The target is biliverdin-producing heme oxygenase from Erythrobacter.

Target sequence: MRSASGWTSTAAYGRFLALQYAARIPVETWLRENAPSDLRPPEQSQLIARDLATLNMPRPSVSSPFTLDVLPNDNASALGAAWVLAGSSLGNRAILKDLERNGRRHWPSAFLGDPGMLAFWKQLRPHIEMPASLKTLASATGAAIAVFDHFIANTSESGDLAQTCPAALV

Starting binder: MDEPKTKQEALRELSEGFAEAAFDAIASDGDFERQRELVGLLAEVIREEFDVDDEDELLELLADFLPFVALYLIFEKAANDADDD

Computed backbone of the complex, before any changes:
């Protein structure tokens, strides 16, 4: 008997944005340092920061750094990591439609509505559709797994609860 | 090393496994209607952004993006659960 949209309040939406910010910053940093320019997606963390500012909410502290142990210095790992960030673009667009249909068009949507990431996905697509060696496939999928795991770990952090409980801040 | 598998095929296979596990975890909370609603919205976006009329092409693109809906639902739940307390 679930009839409501997924968001209960602007505070919950802001917390979602904060989780996305904390998860994306380390991955964006890794891509900035390790990916060639044509595999480096547009950074969305600044768009999230703008949305948080519009909601009068602080940016969260950033979680653990994102690291990959496999660095063959080839483009496959960068491609896999970029694929995960870029693939979120249509997911974000679907969420934006959901907000609009539930009477929340006035909520800030610089992150969810970003056309730059969708454009990057469309440019990335020919690269991912090319055949590749097993080594290249393993590198790309390994990087994608690492990004997914990093995002999931950020949803489980007790830091959000600790930061709202003054006794835990010390 | 005899197969001409693409990176997209390998990433899609990985993603489908991830999406199944994520949807199963969320489904234990009875959120099937929410999942179905978001997947429907994703299909609408794909039709609009890629101007897709062919159902087979729509399903291929949907498979590419489905894990990101699953990931979103995990983030949505985490954000809502923190509001309860």
């Amino acid at each position: 008997m679930r009839s409501a949209s997924g968001w209960t309040s602007t505070a919950a939406y802001g917390r979602f944005l904060a989780l996305q910010y904390a998860a994306r910053i380390p991955v964006e940093t890794w891509l900035r340092e390790n990916a060639p320019s044509d595999l480096r997606p547009p950074e969305q963390s600044q768009l999230i920061a703008r949305d948080l500012a519009t909601l009068n909410m602080p940016r969260p502290s950033v979680s653990s750094p994102f690291t990959l142990d496999v660095l063959p210095n080839d483009n496959a790992s960068a491609l896999g990591a970029a694929w995960v960030l870029a693939g979120s673009s249509l997911g974000n667009r679907a969420i934006l439609k959901d907000l609009e249909r539930n009477g929340r068009r006035h909520w800030p949507s610089a992150f969810l509505g970003d056309p730059g990431m969708l454009a990057f996905w469309k440019q990335l697509r020919p690269h991912i559709e090319m055949p590749a060696s097993l080594k290249t496939l393993a590198s790309a999928t390994g990087a994608a797994i690492a990004v997914f795991d990093h995002f999931i770990a950020n949803t489980s952090e007790s830091g959000d609860l600790a930061q709202t409980c003054p006794a835990a801040l010390v | 090393m005899d197969e001409p598998k693409t990176k997209q095929e390998a990433l899609r296979e990985l993603s489908e496994g991830f999406a199944e596990a994520a949807f199963d975890a969320i489904a234990s909370d009875g959120d099937f209607e929410r999942q179905r609603e978001l997947v429907g919205l994703l299909a609408e976006v794909i039709r609009e952004e890629f101007d897709v009329d062919d159902e087979d092409e729509l399903l291929e693109l949907l498979a590419d993006f489905l894990p990101f809906v699953a990931l979103y639902l995990i983030f949505e739940k985490a954000a809502n659960d923190a509001d309860d307390d």

Every structure and binding outcome here is computed rather than measured.

What is the predicted binding outcome of E49L+E76Y?

Result: A reduction, so the starting binder remains the reference, the best design so far. In the binder's second helix, Glu49 forms a salt bridge with the target's Arg93 and a hydrogen bond with Lys122, and leucine loses both. In the third helix, Tyr76 keeps glutamate's contacts with the target's Gly6 and Trp7 and adds a hydrogen bond. The lost charge pair is a plausible cause, though neither swap is tested alone.

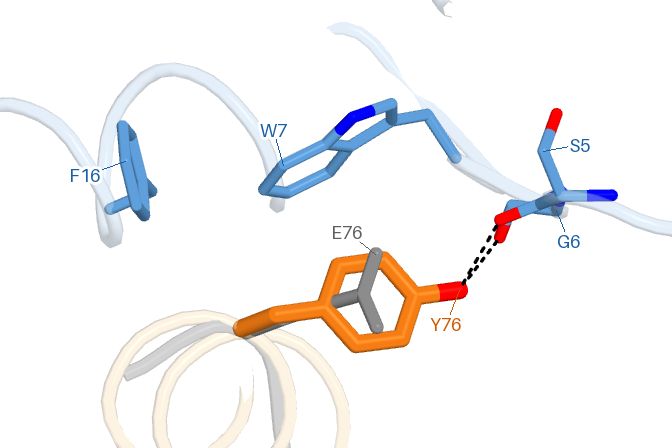
E76Y beside the target's Ser5, Gly6, Trp7 and Phe16, with the old side chain gray, the new one orange and target residues blue. Dashes in these pictures mark polar contacts in a single prediction; the text counts only contacts that most of the models share.

Suppose we introduce E3G+D29N. What happens to binding?

Result: Predicted binding stays put, and so does the reference. Binder positions 3, in the opening loop, and 29, in the first helix, make no consistent target contact before or after, which probably explains why their charges are dispensable.

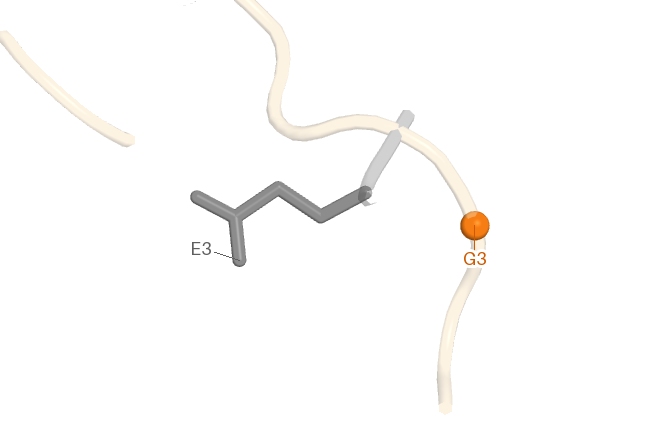
E3G, with the old binder laid onto the new pose and no target residue close enough to draw.

Is binding lost with L11I+A82H?

Result: No, it is predicted to be preserved, and neither swap is kept. In the binder's first helix, Ile11 retains leucine's contacts with the target's Trp83 and Thr141 and adds Ala140, a modest change between similarly sized hydrophobic residues. Binder His82 rests against the target's Arg15, as alanine does.

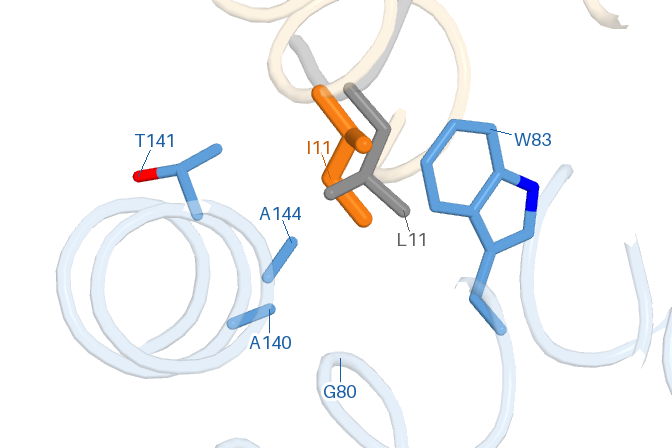
L11I near the target's Trp83, Ala140 and Thr141.

Is L11F+L14V likely to strengthen binding?

Result: Yes, the prediction improves, and this mutant becomes the reference. Binder Phe11 keeps the target's Trp83 and Thr141 and also reaches Gly80, Ile128, Ala140 and Ala144. One turn along, the smaller Val14 preserves leucine's contacts with the target's Thr141 and Ile145. The ring may fill this largely nonpolar pocket better, but the credit belongs to the pair.

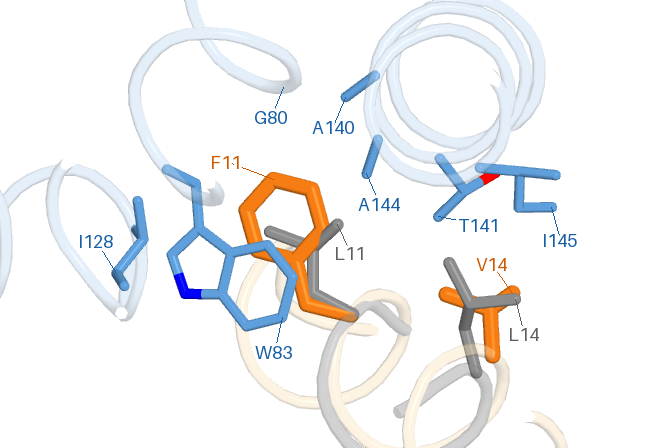
L11F+L14V among the target's Gly80, Trp83, Ile128, Thr141 and Ile145.

With F11M+Y72N, does the binder hold onto the target any differently?

Result: Not really; the predicted hold is the same, and the reference stands. Binder Met11 touches only the target's Trp83. Binder Asn72 gives up tyrosine's contacts with the target's Trp7 and Phe16 but hydrogen-bonds to Gln20 and the Gly91 backbone. These bonds may offset the lost packing, and the tie cautions against treating Phe11 as essential.

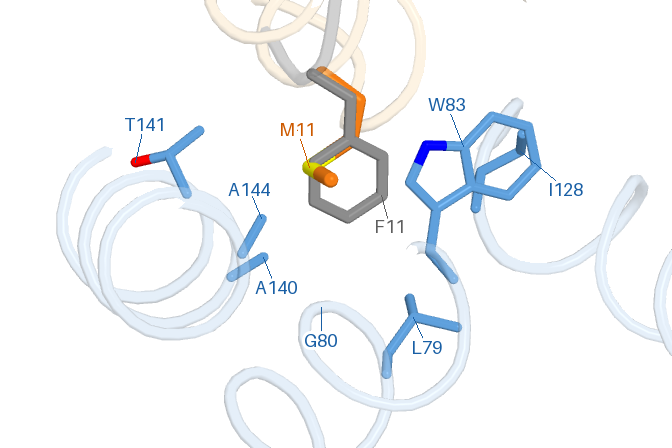
F11M near the target's Gly80, Trp83 and Ile128.

What is the binding outcome of E44T+N80I?

Result: No meaningful shift is predicted, and the mutant is set aside. Binder Thr44 trades a salt bridge with the target's Arg101 for contact with Lys97. Binder Ile80 cannot reproduce asparagine's hydrogen bonds to the target's Gly6 and Thr8, and only grazes that loop. These polar links appear dispensable, perhaps because water can replace them.

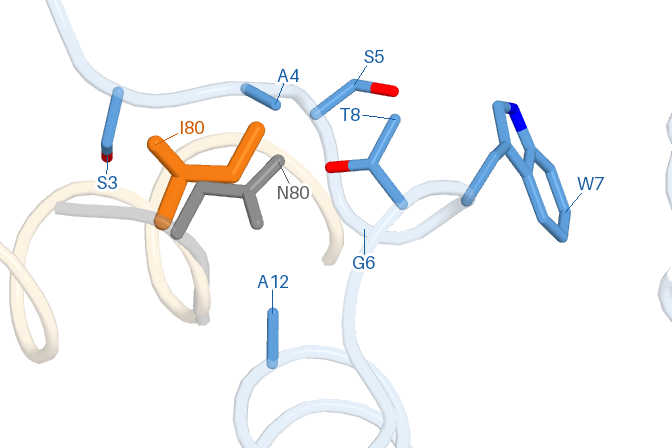
N80I beside the target's Ser5, Gly6, Trp7 and Thr8.

Suppose we make L38I+L41A. What happens to binding?

Result: Computed binding holds level, leaving the reference unchanged. In the binder's second helix, Leu41 lies across the target's Ala94, Lys97, Asp98 and Arg101, whereas alanine reaches only Ala94. Binder Ile38 meets the target's Asp98, where leucine merely brushes Ala94. This charged stretch seems to demand little hydrophobic bulk.

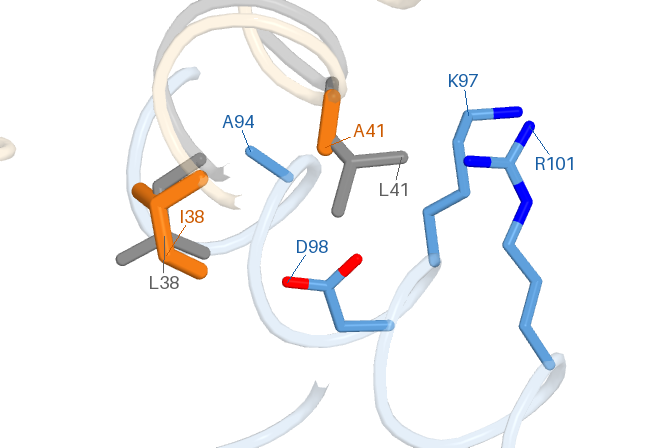
L38I+L41A facing the target's Ala94, Lys97, Asp98 and Arg101.

Is binding lost with L38H+Y72M?

Result: No, the prediction is about the same, and we keep the reference. Binder His38 is as marginal a contact as leucine. Binder Met72 sits against the target's Gly91 and Ile95, losing tyrosine's packing on Phe16 and hydrogen bond to Trp7. Along with the asparagine mutant, this suggests position 72 needs no ring.

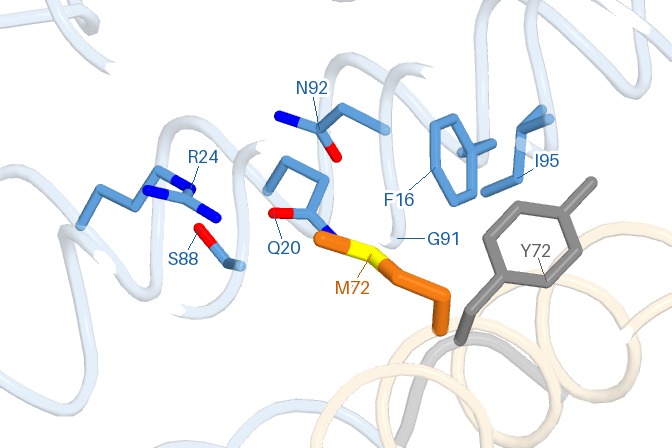
Y72M near the target's Phe16, Gly91 and Ile95.

Is L71M+D83E likely to strengthen binding?

Result: No, it is predicted to be neutral and is not carried forward. Both swaps conserve their chemistry. Binder Met71 covers the target's Phe148 and Phe151 as leucine does, and binder Glu83 retains aspartate's salt bridge with the target's Arg15 and hydrogen bonds to Thr8 and Ser9.

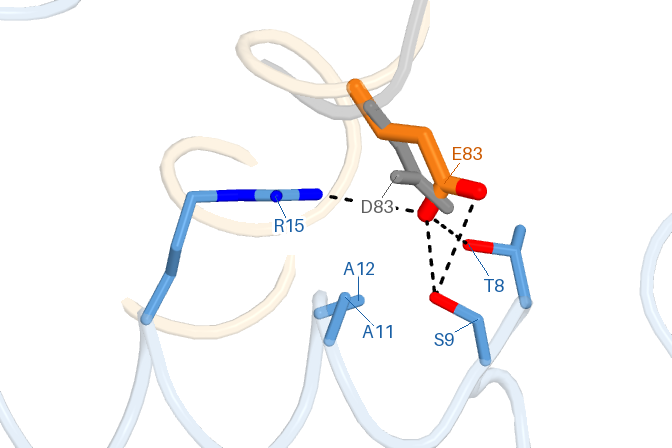
D83E beside the target's Thr8, Ser9 and Arg15.

If we swap in K7I+F50L, does the binder hold on any differently?

Result: Not in the prediction, so the reference stays. Binder Ile7 loses lysine's hydrogen bond to the target's His127 but keeps the packing on Leu79, Ile128, Ala132 and Leu137, along with the backbone hydrogen bonds. Binder Leu50 covers the target's Leu90 and Trp121 as phenylalanine does, and adds Lys122. Aliphatic packing appears sufficient at both sites.

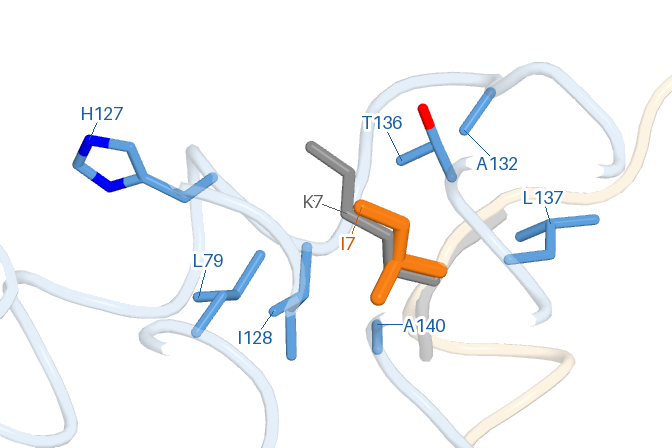
K7I among the target's Leu79, His127, Ile128 and Leu137.

What is the binding outcome of K7Y+E76H?

Result: No real change is predicted, and neither swap is adopted. Binder Tyr7 also loses the bond to the target's His127, while extending its packing to Thr136 and Ala140. Binder His76 stays against the target's Gly6 and Trp7, hydrogen-bonding to the Gly6 backbone. Neither original charge seems necessary.

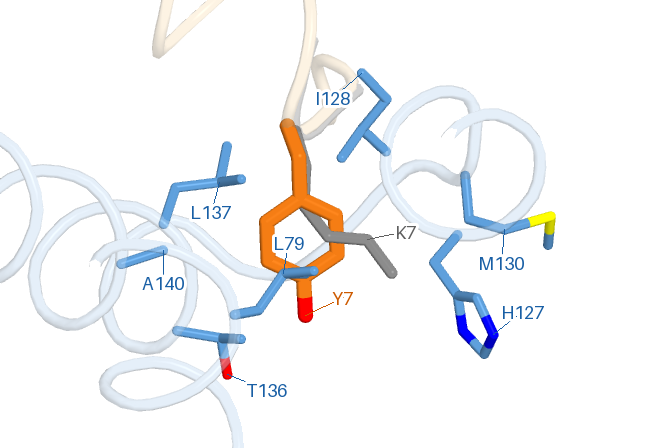
K7Y near the target's Leu79, Ile128, Thr136 and Ala140.

Suppose we introduce F68L+D81G. What happens to binding?

Result: Predicted binding decreases, and the mutant is dropped. In the binder's third helix, Phe68 lies over the target's Gly87 and Ser88 and reaches Trp83, Val84 and Phe148. Leucine keeps only the first two, and binder Tyr72 loses the target's Trp7. A broad ring probably suits the space above those small residues. Binder position 81 makes no consistent contact, but glycine could destabilize the helix, so either swap may contribute.

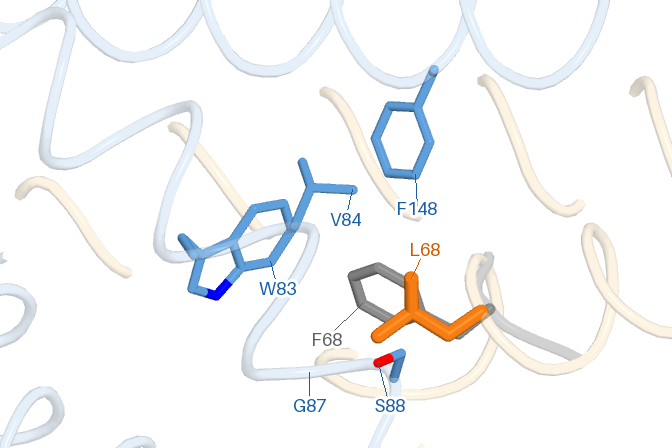
F68L facing the target's Trp83, Val84, Gly87, Ser88 and Phe148.

Is binding lost with F11Y+A79N?

Result: No, it is preserved in the model, and the reference is unchanged. Binder Tyr11 keeps most of phenylalanine's pocket contacts, and its hydroxyl allows a hydrogen bond to the target's Gly80 backbone. Binder Asn79 gives up alanine's contacts with the target's Arg15 and Phe16 but bonds to the Ala12 backbone. These gains and losses may cancel.

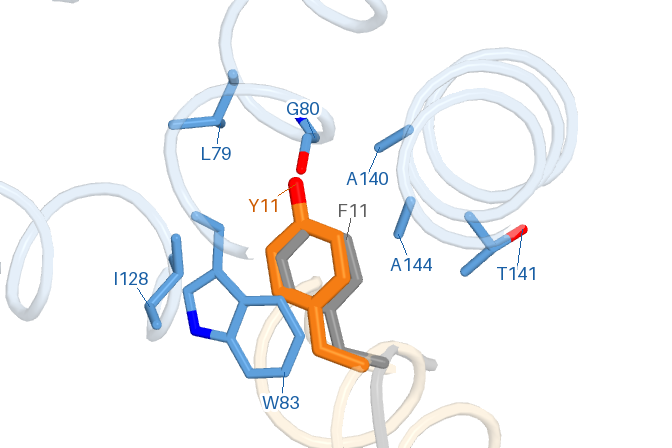
F11Y among the target's Gly80, Trp83, Ile128 and Ala144.

Is K7M+L71M likely to strengthen binding?

Result: No, the prediction is neutral, so the reference stands. Binder Met7 packs against the target's Leu79, Ile128 and Leu137 without bonding to His127, again suggesting that lysine's carbon chain matters more than its charge. Binder Met71 once more matches leucine against the target's Phe148 and Phe151.

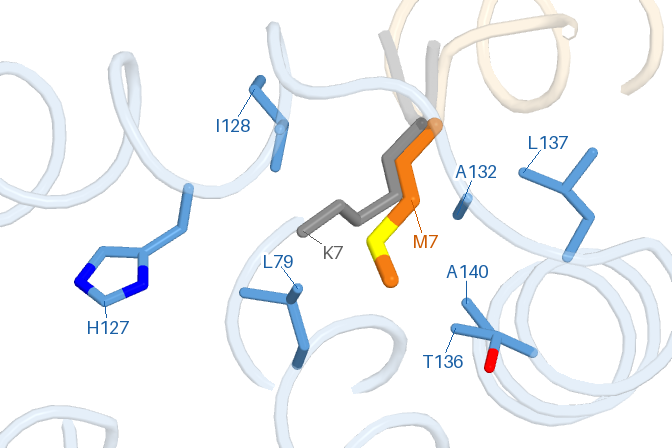
K7M beside the target's Leu79, Ile128 and Leu137.

With F50L+F75Y, does the binder hold onto the target any differently?

Result: Yes, it is predicted to hold on better, and both swaps enter the reference. Binder Tyr75 keeps phenylalanine's packing on the target's Phe16, Leu19, Phe151 and Thr155, trades Ala23 for Gln20, and hydrogen-bonds to the Phe151 backbone. Binder Leu50 stays on the target's Trp121 and exchanges Leu90 for Lys122. F50L made no difference alongside K7I, so the new hydroxyl is the likelier cause, though it is not isolated.

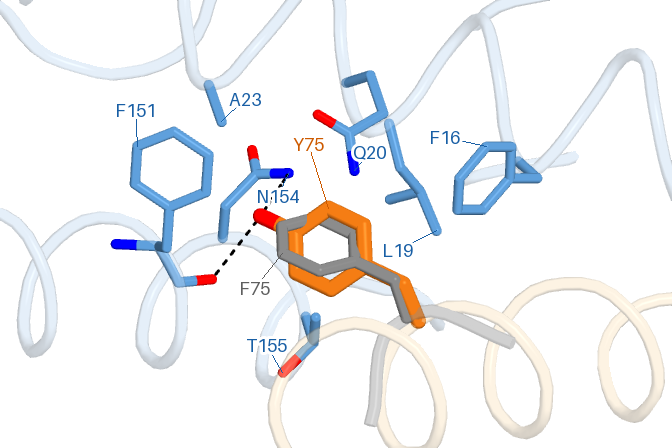
F75Y among the target's Phe16, Leu19, Gln20, Phe151 and Thr155.

What is the binding outcome of Y75F+K77I?

Result: A predicted reduction, so the reference keeps its tyrosine. Binder Phe75 retains most of the packing but loses the target's Gln20 and the hydrogen bond to Phe151. Binder Ile77 only skims the target's Leu161, while lysine has no consistent partner. This supports a role for the hydroxyl, although K77I may share the cost.

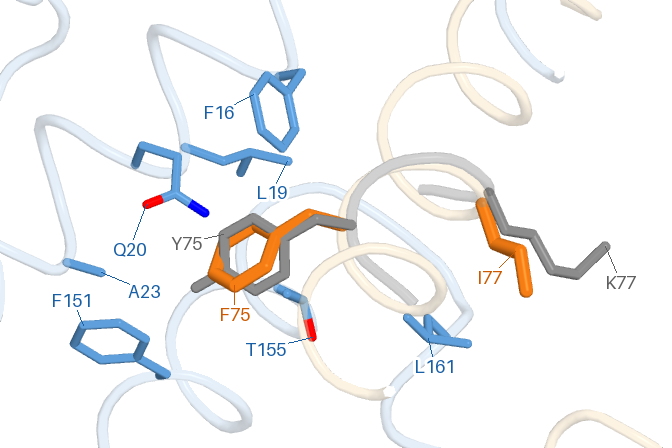
Y75F+K77I near the target's Phe16, Gln20, Phe151 and Leu161.

Suppose we make Q8K+L41E. What happens to binding?

Result: Predicted binding decreases, and neither swap is kept. Binder Lys8 retains the backbone hydrogen bond to the target's Ile128 but loses glutamine's packing there. Binder Glu41 gains a salt bridge with the target's Arg101 and loses contact with Asp98. Since alanine is tolerated at 41, lost bulk is an unlikely cause. Repulsion from Asp98 or the change at position 8 might be responsible, but the contacts do not settle it.

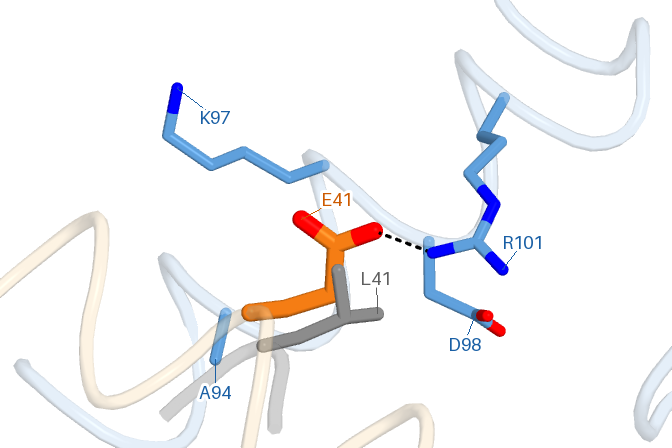
L41E facing the target's Ala94, Lys97, Asp98 and Arg101.

The best design overall carries L11F+L14V+F50L+F75Y. It is predicted to bind far better than the starting binder, and its modelled interface is confident.

Final binder: MDEPKTKQEAFREVSEGFAEAAFDAIASDGDFERQRELVGLLAEVIREELDVDDEDELLELLADFLPFVALYLIYEKAANDADDD

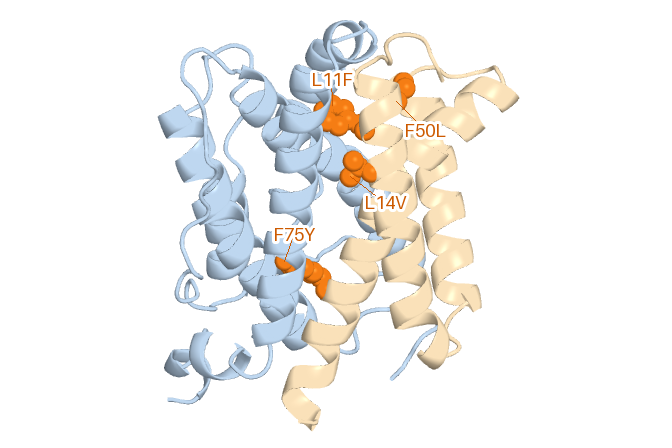
The whole final complex, with the target pale blue, the binder pale orange and side chains that differ from the start as orange spheres.

The predictions favor hydrophobic packing from all three binder helices, supported by a few polar contacts. In the first, they favor a side chain with nonpolar surface at 7 and Phe11 paired with Val14, around the target's Trp83, Ile128 and Thr141, although tyrosine and methionine are tolerated at 11. In the second, they favor Glu49 opposite the target's Arg93, with Leu50 on Trp121. In the third, they favor Phe68 over the target's Gly87, leucine or methionine at 71, and Tyr75 reaching the Phe151 backbone.

Binder positions 38, 44, 72 and 80 look permissive. The changes to avoid, each seen only as part of a pair, are removing the charge at 49, shrinking Phe68 or placing glycine at 81, removing the hydroxyl at 75, and combining Lys8 with Glu41.